Client: The target is U6 snRNA-associated Sm-like protein LSm1, from Fagales: MSWAGSADMYLCTSLANYLDKKVLLQLRDGRMLIGVLRSFDQFANAVLQGAYERIIVGNLYCDMRLGLYVVRGENILLTGELDLESEEVLPQHMTRVSEPEIKRAQKAEKEAAVLQRSIRKRFDFLDLE

The starting antibody Fv, numbered sequentially along each chain, is: VH: EVQLQQSGAELVKAGASVKLSCPASGLNFTKSIMHWVKQRPEQGLEWIGRIVPSKGSTKFDPKFQGKATITADTSSNTAYLQLSSLTSEDTAVYYCARSRHGGMDYWGQGTTLTVSS VL: DIQMTQSSSSFSVSLGDRVTITCKATEDIEWRVAWYQQKPGSAPRLLISGVDDLQTGVPSRFSGSGSGKDYTLSITSLQTEDVATYYCQQYLSVPRTFGGGTKLEIK

Co-folded model of the target and the binder:
Amino acid sequence: MSWAGSADMYLCTSLANYLDKKVLLQLRDGRMLIGVLRSFDQFANAVLQGAYERIIVGNLYCDMRLGLYVVRGENILLTGELDLESEEVLPQHMTRVSEPEIKRAQKAEKEAAVLQRSIRKRFDFLDLE
Amino acid sequence: EVQLQQSGAELVKAGASVKLSCPASGLNFTKSIMHWVKQRPEQGLEWIGRIVPSKGSTKFDPKFQGKATITADTSSNTAYLQLSSLTSEDTAVYYCARSRHGGMDYWGQGTTLTVSS
Amino acid sequence: DIQMTQSSSSFSVSLGDRVTITCKATEDIEWRVAWYQQKPGSAPRLLISGVDDLQTGVPSRFSGSGSGKDYTLSITSLQTEDVATYYCQQYLSVPRTFGGGTKLEIK
Repeated sequence: MSWAGSADMYLCTSLANYLDKKVLLQLRDGRMLIGVLRSFDQFANAVLQGAYERIIVGNLYCDMRLGLYVVRGENILLTGELDLESEEVLPQHMTRVSEPEIKRAQKAEKEAAVLQRSIRKRFDFLDLE
Repeated sequence: EVQLQQSGAELVKAGASVKLSCPASGLNFTKSIMHWVKQRPEQGLEWIGRIVPSKGSTKFDPKFQGKATITADTSSNTAYLQLSSLTSEDTAVYYCARSRHGGMDYWGQGTTLTVSS
Repeated sequence: DIQMTQSSSSFSVSLGDRVTITCKATEDIEWRVAWYQQKPGSAPRLLISGVDDLQTGVPSRFSGSGSGKDYTLSITSLQTEDVATYYCQQYLSVPRTFGGGTKLEIK
């Protein structure tokens, strides 16, 4: 956006429509937060009640409870209202796992991605014909 | 004020069917999940099933599959429970209740069903 | 299906007591527990959702705690109006099963 005041104004207008609703917030760092929007300020910093982070790795997921949580407005990419059935009925092939299991899966996924990029950089550097 | 005004007590013969109603007021019916709960005399609570009125989708405890039918009418903001092939085991108080994303925060007063032989 | 067990069906209590009611799930229910109070002749009343989220109008002497499969409802300084039957319920998945109930009785 060309100026920060305009971005904050549009986000605040959107957040007002979600007051006292259970929302999904997609953050810039990739996190997905779910909770009831209780308040926000002029910078679109938001307070979620009963918040949790949903971590998805492949077909695995884990919900990590945060409780009362403050989200900085600058980190919010997307806001949506959570569907009523989505808490009871997950997409097919999703498997609920423990926090240690999802953390291990996240680490393995990151390490695999780093290795893949490292191999590509070696080939790029060689400039094969 | 939120109210779930359940239909009045019913006395019904074994083998018959009954349809209980739960008109709701003071809440957003299409943004709610409507539940039915059974309680036999001096017994605990049994969850029967629920409906999402905006979609008409239902889920039931397996024990009530084939016994219970749950419907909703969004024009009248009313949930219904139909029980078929009634037996003495169906004699109970039946509650309707509302939830959204947690526990059932509003309950009807209950409808007493008595099944006579 | 997830079953909920309340180990005590009743407690004899005195006014002013601290009372702790426990509930155990057969699977990890990830804080998705609700607690209800029911007095004779009345519908249940929601006290707590989400393990520790007290509902509007519920006295602060009620509190909830727990994680995983094990959850508790606590009442500090028991009052006369707290004499009732208490149920836990999981709402992680359907069917949304209740515990068997714990009845509080005055000594």

Consultant: All structures and binding effects discussed here are computed, not measured.

Client: What happens with light-chain W31->Y/G50->Q?

Consultant: W31 lies against target Y52, D63 and R65, while light-chain G50 makes a backbone hydrogen bond with R65. Predicted affinity falls sharply. No reliable bound arrangement emerges, so new contacts cannot be described. A smaller ring or a crowded glycine site could be responsible. The starting sequence remains the working design.

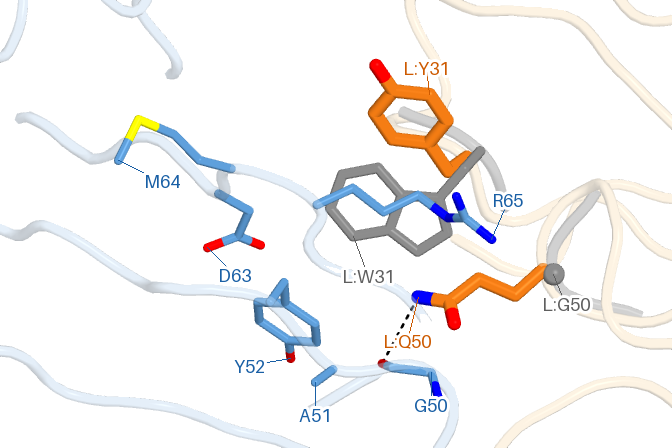
Light-chain W31->Y/G50->Q near target Y52, D63 and R65, with old side chains gray, new ones orange and target residues blue. In every panel, a dashed line is a polar contact in that particular model; the description keeps to bonds found in a majority of the models.

Client: And light-chain D53->E/V94->L?

Consultant: D53 grazes target Q49, G50 and R65, and V94 rests on target E88. The calculation favors this mutant, which becomes the working design. E53 still grazes target G50 and R65, and L94 still meets E88. Leucine may cover that side chain better, but the contacts hardly change and neither mutation is isolated.

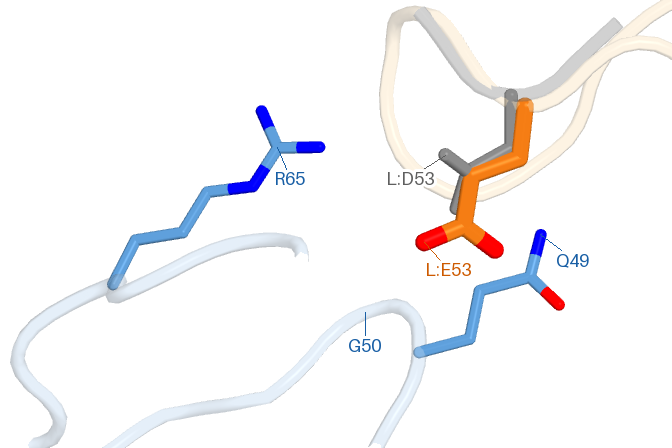
Light-chain D53->E beside target Q49, G50 and R65.

Client: What about heavy-chain K31->N with light-chain G50->R?

Consultant: K31 forms salt bridges with target E81, D127 and E129, and the glycine has its backbone bond to target R65. Predicted affinity is essentially unchanged, so the working design stands. N31 only brushes target L84, R50 keeps the backbone bond, and heavy-chain H101 trades target L84 for V36. Either the lysine's bridges matter little or other changes offset their loss.

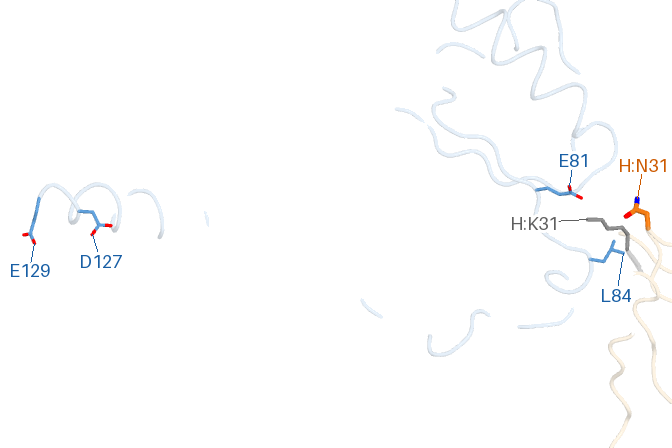
Heavy-chain K31->N with target E81, L84, D127 and E129.

Client: How does heavy-chain K55->I/S57->G fare?

Consultant: In CDR-H2, K55 pairs with target D83 and E85, and S57 hydrogen-bonds to E85. The mutant is disfavored by the calculation. I55 just reaches target V89, G57 has no lasting contact, and heavy-chain R50 and V52 also lose E85. This acidic loop probably needs charged or polar partners, which neither replacement supplies.

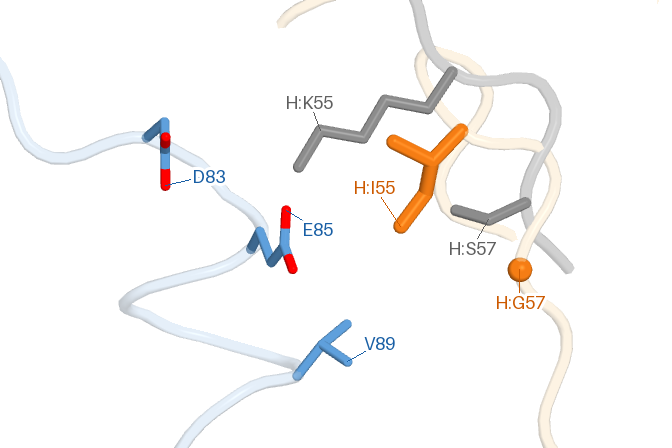
Heavy-chain K55->I/S57->G near target D83, E85 and V89.

Client: Suppose we make heavy-chain T30->Y/S57->Y/R100->W.

Consultant: T30 and R100 lightly touch target L84, and S57 bonds to target E85. Predicted affinity falls. Y30 finds no steady partner, W100 lies on target V36 and L84, and Y57 leans on E85 without the hydrogen bond. Heavy-chain R50 and V52 lose E85 again, suggesting that the added packing cannot repay the disruption there.

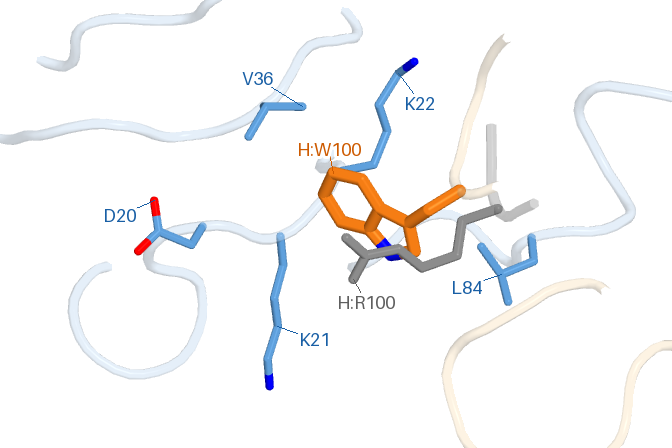
Heavy-chain R100->W among target D20, K21, K22, V36 and L84.

Client: What does heavy-chain R100->L do alone?

Consultant: This CDR-H3 arginine has only marginal contact with target L84. The calculation disfavors the change. L100 skims target D20, K22 and L84, heavy-chain H101 shifts from L84 to V36, and light-chain W31 loses its packing on target D63. In this setting, leucine seems to unsettle other contacts without finding a firm seat.

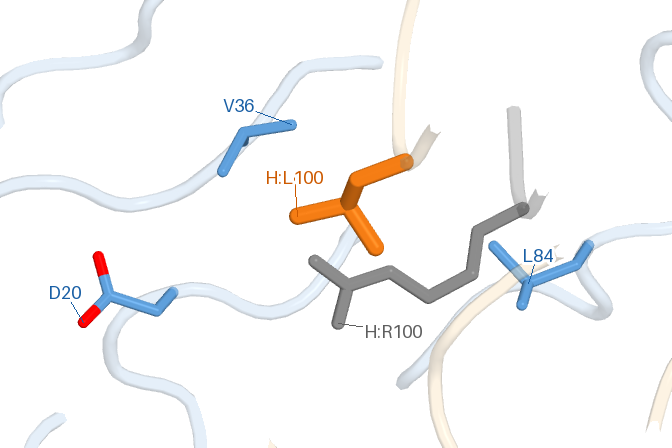
Heavy-chain R100->L with target D20, V36 and L84.

Client: And heavy-chain S57->Y with light-chain E53->G?

Consultant: S57 hydrogen-bonds to target E85, while E53 sits at the fringe of target G50 and R65. Predicted affinity drops. G53 has no steady contact, and Y57 again replaces the bond with packing as heavy-chain R50 and V52 lose E85. The repeated pattern points toward the serine's loss, although the glycine may contribute.

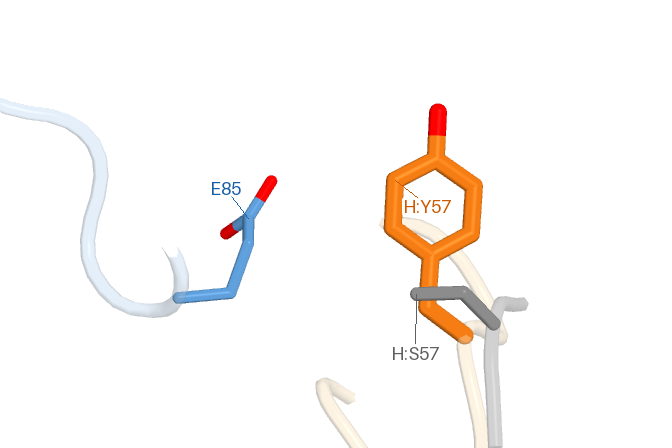
Heavy-chain S57->Y beside target E85.

Client: What about light-chain E30->T?

Consultant: E30 forms a salt bridge with target R96 but also lies near the like-charged target D63. The calculation is indifferent, and E30 stays. Threonine makes no lasting contact, so removing an attraction and a repulsion together plausibly cancels out.

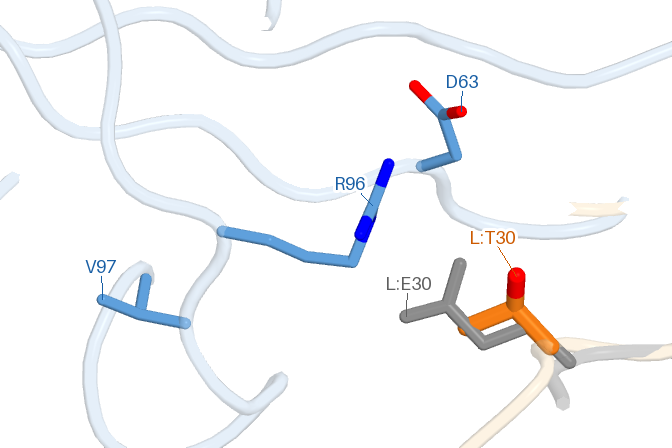
Light-chain E30->T near target D63, R96 and V97.

Client: How about heavy-chain K31->S with light-chain W31->F/L94->V?

Consultant: K31 bridges to target E81, D127 and E129, W31 covers target Y52, D63 and R65, and L94 meets target E88. This mutant is disfavored by the calculation. S31 brushes target L84, while F31 and V94 keep the same partners. Light-chain R32 gains a hydrogen bond to Y52, but light-chain G50 loses its bond to R65. Smaller side chains may fill these sites less well, though no single mutation can be blamed.

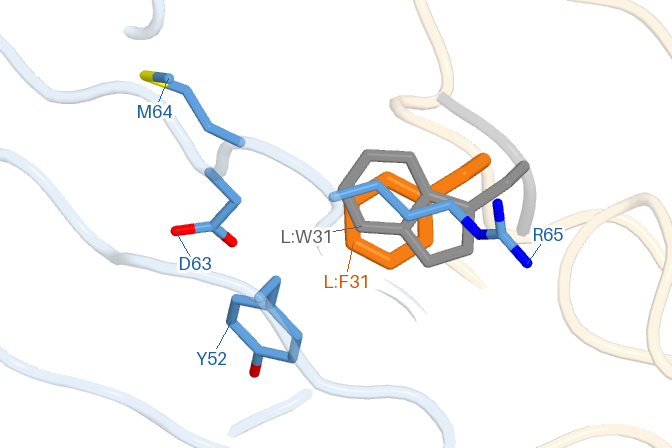
Light-chain W31->F against target Y52, D63, M64 and R65.

Client: What comes of heavy-chain S57->P/R100->E/G102->A?

Consultant: S57 bonds to target E85, R100 grazes target L84, and G102 has no regular partner. Predicted affinity declines. E100 gains a salt bridge with target R38, but P57 and A102 make no steady contact, heavy-chain R50 loses E85, and heavy-chain H101 loses L84. Proline cannot donate serine's hydrogen bond, which may be part of the cost.

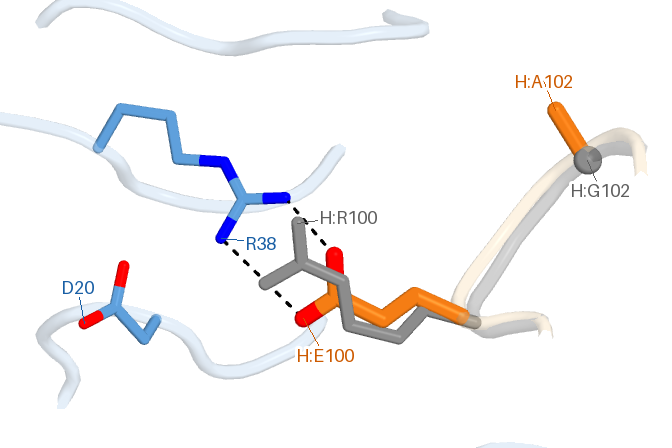
Heavy-chain R100->E/G102->A near target D20 and R38, with the old binder laid onto the new pose.

Client: And heavy-chain K31->N/R100->L with light-chain S93->R?

Consultant: K31 has its three acidic partners, R100 grazes target L84, and S93 has no steady contact. Predicted affinity rises, and this becomes the working design. N31 hydrogen-bonds to the backbone of target D20, and L100 settles on target V36. Heavy-chain H101 leaves L84 for target V36 and G50, bonding to the latter's backbone. R93 has no steady partner, light-chain G50 loses its bond to target R65, and light-chain R96 loses its bridge to target E88.

The heavy-chain loops appear to find a better seat on the target's strands. Since R100->L alone is disfavored, the gain seems to depend on the combination.

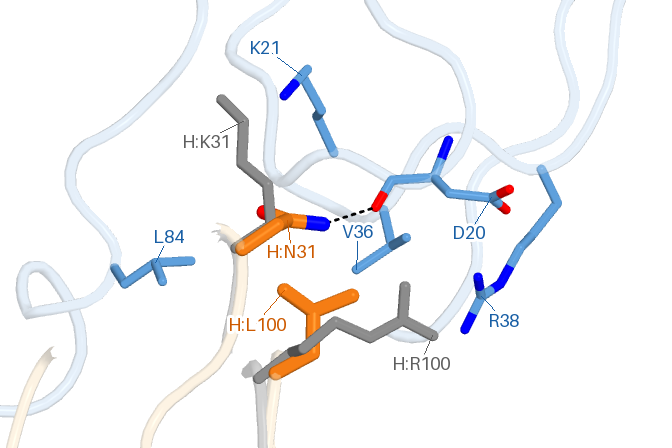
Heavy-chain K31->N/R100->L near target D20, K21, V36, R38 and L84, with the old binder laid onto the new pose.

Client: What follows from heavy-chain T30->I/S32->D?

Consultant: T30 now has no steady contact, and S32 lightly touches target L84. The calculation strongly disfavors the pair. I30 and D32 contact the target much as their predecessors do, but heavy-chain N31 and light-chain W31 lose their hydrogen bonds to the backbones of target D20 and D63, respectively. Changing both neighbors of N31 may distort CDR-H1, and an added negative charge may suit this acidic region poorly.

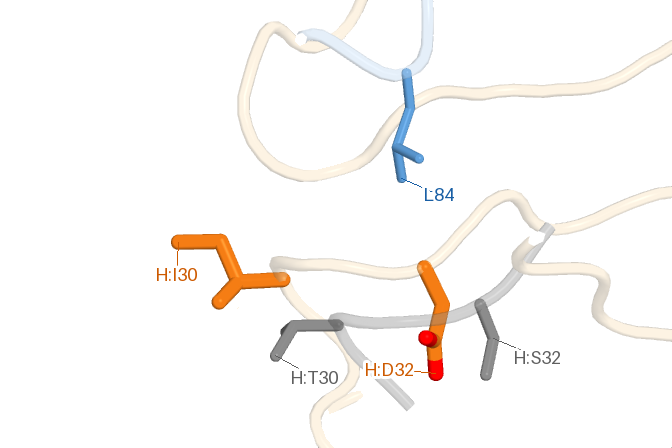
Heavy-chain T30->I/S32->D near target L84.

Client: And heavy-chain S32->T/G102->S?

Consultant: S32 skims target L84, and G102 has no lasting contact. Predicted affinity falls. The replacements gain no partners, while heavy-chain H101 loses packing on target G50 and Y52. Even a little extra bulk at these positions may displace the histidine.

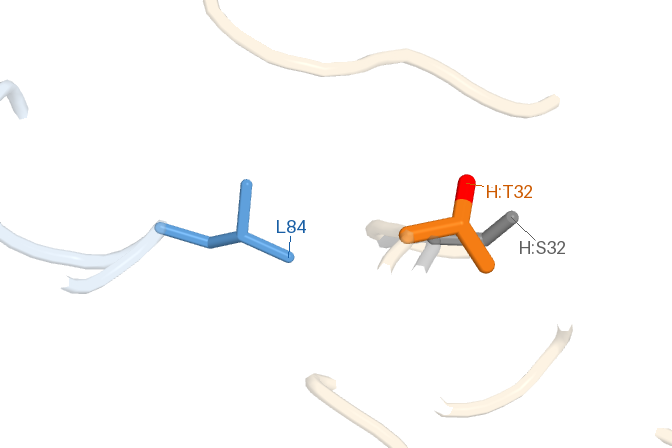
Heavy-chain S32->T beside target L84.

Client: What does light-chain G50->R do alone?

Consultant: In the working design, this glycine makes only faint contact with target R65. The mutant is favored by the calculation and is carried forward. R50 lies against target G50 and restores the backbone hydrogen bond with R65, while light-chain V51 gains packing on R65. The gain probably reflects closer seating of CDR-L2, as no new salt bridge appears. The same mutation brings no net gain in the earlier pairing with heavy-chain K31->N, so context seems to matter.

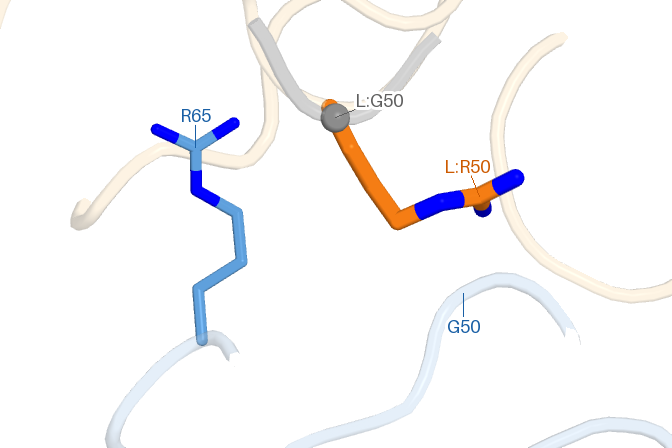
Light-chain G50->R beside target G50 and R65.

Client: Which design is best overall?

Consultant: That last mutant, with heavy-chain K31->N/R100->L and light-chain G50->R/D53->E/S93->R/V94->L. Its predicted affinity is far above the start's, and its interface is modelled with confidence. The sequence is: VH: EVQLQQSGAELVKAGASVKLSCPASGLNFTNSIMHWVKQRPEQGLEWIGRIVPSKGSTKFDPKFQGKATITADTSSNTAYLQLSSLTSEDTAVYYCARSLHGGMDYWGQGTTLTVSS VL: DIQMTQSSSSFSVSLGDRVTITCKATEDIEWRVAWYQQKPGSAPRLLISRVDELQTGVPSRFSGSGSGKDYTLSITSLQTEDVATYYCQQYLRLPRTFGGGTKLEIK

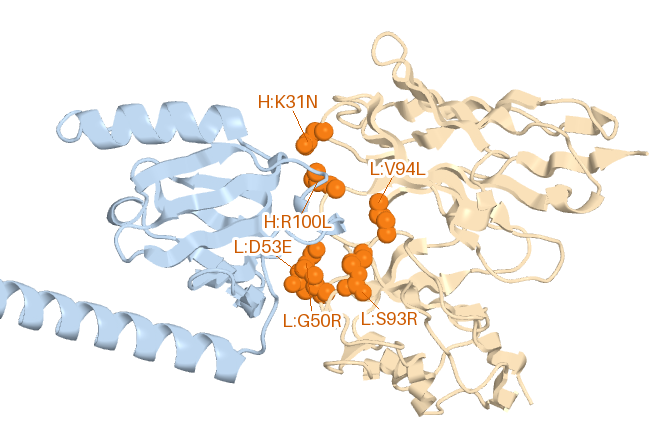
The final complex, with the target pale blue, the binder pale orange and side chains differing from the start as orange spheres.

Client: So what does this target want from a binder?

Consultant: The predictions favor positive and polar partners for its acidic stretch: heavy-chain K55 for target D83, S57 for E85 and R50 for E88. Hydrophobic packing supports them, with heavy-chain I33 on target L84, heavy-chain V52 on E85 and light-chain L94 on E88.

On the target's strands, they favor heavy-chain N31 bonding to the D20 backbone together with L100 on V36, while heavy-chain H101 reaches target K22, V36, G50 and E87. Light-chain W31 provides a broad aromatic face for target Y52, D63 and R65. Around it, light-chain R32 pairs with D63, D52 pairs with R65, and R50 lies on target G50. Light-chain E30 appears dispensable.

The calculations argue against replacing heavy-chain S57, shrinking light-chain W31, or adding bulk or charge at heavy-chain positions 30, 32 and 102. Those warnings all come from combined mutations, so each position's share remains uncertain.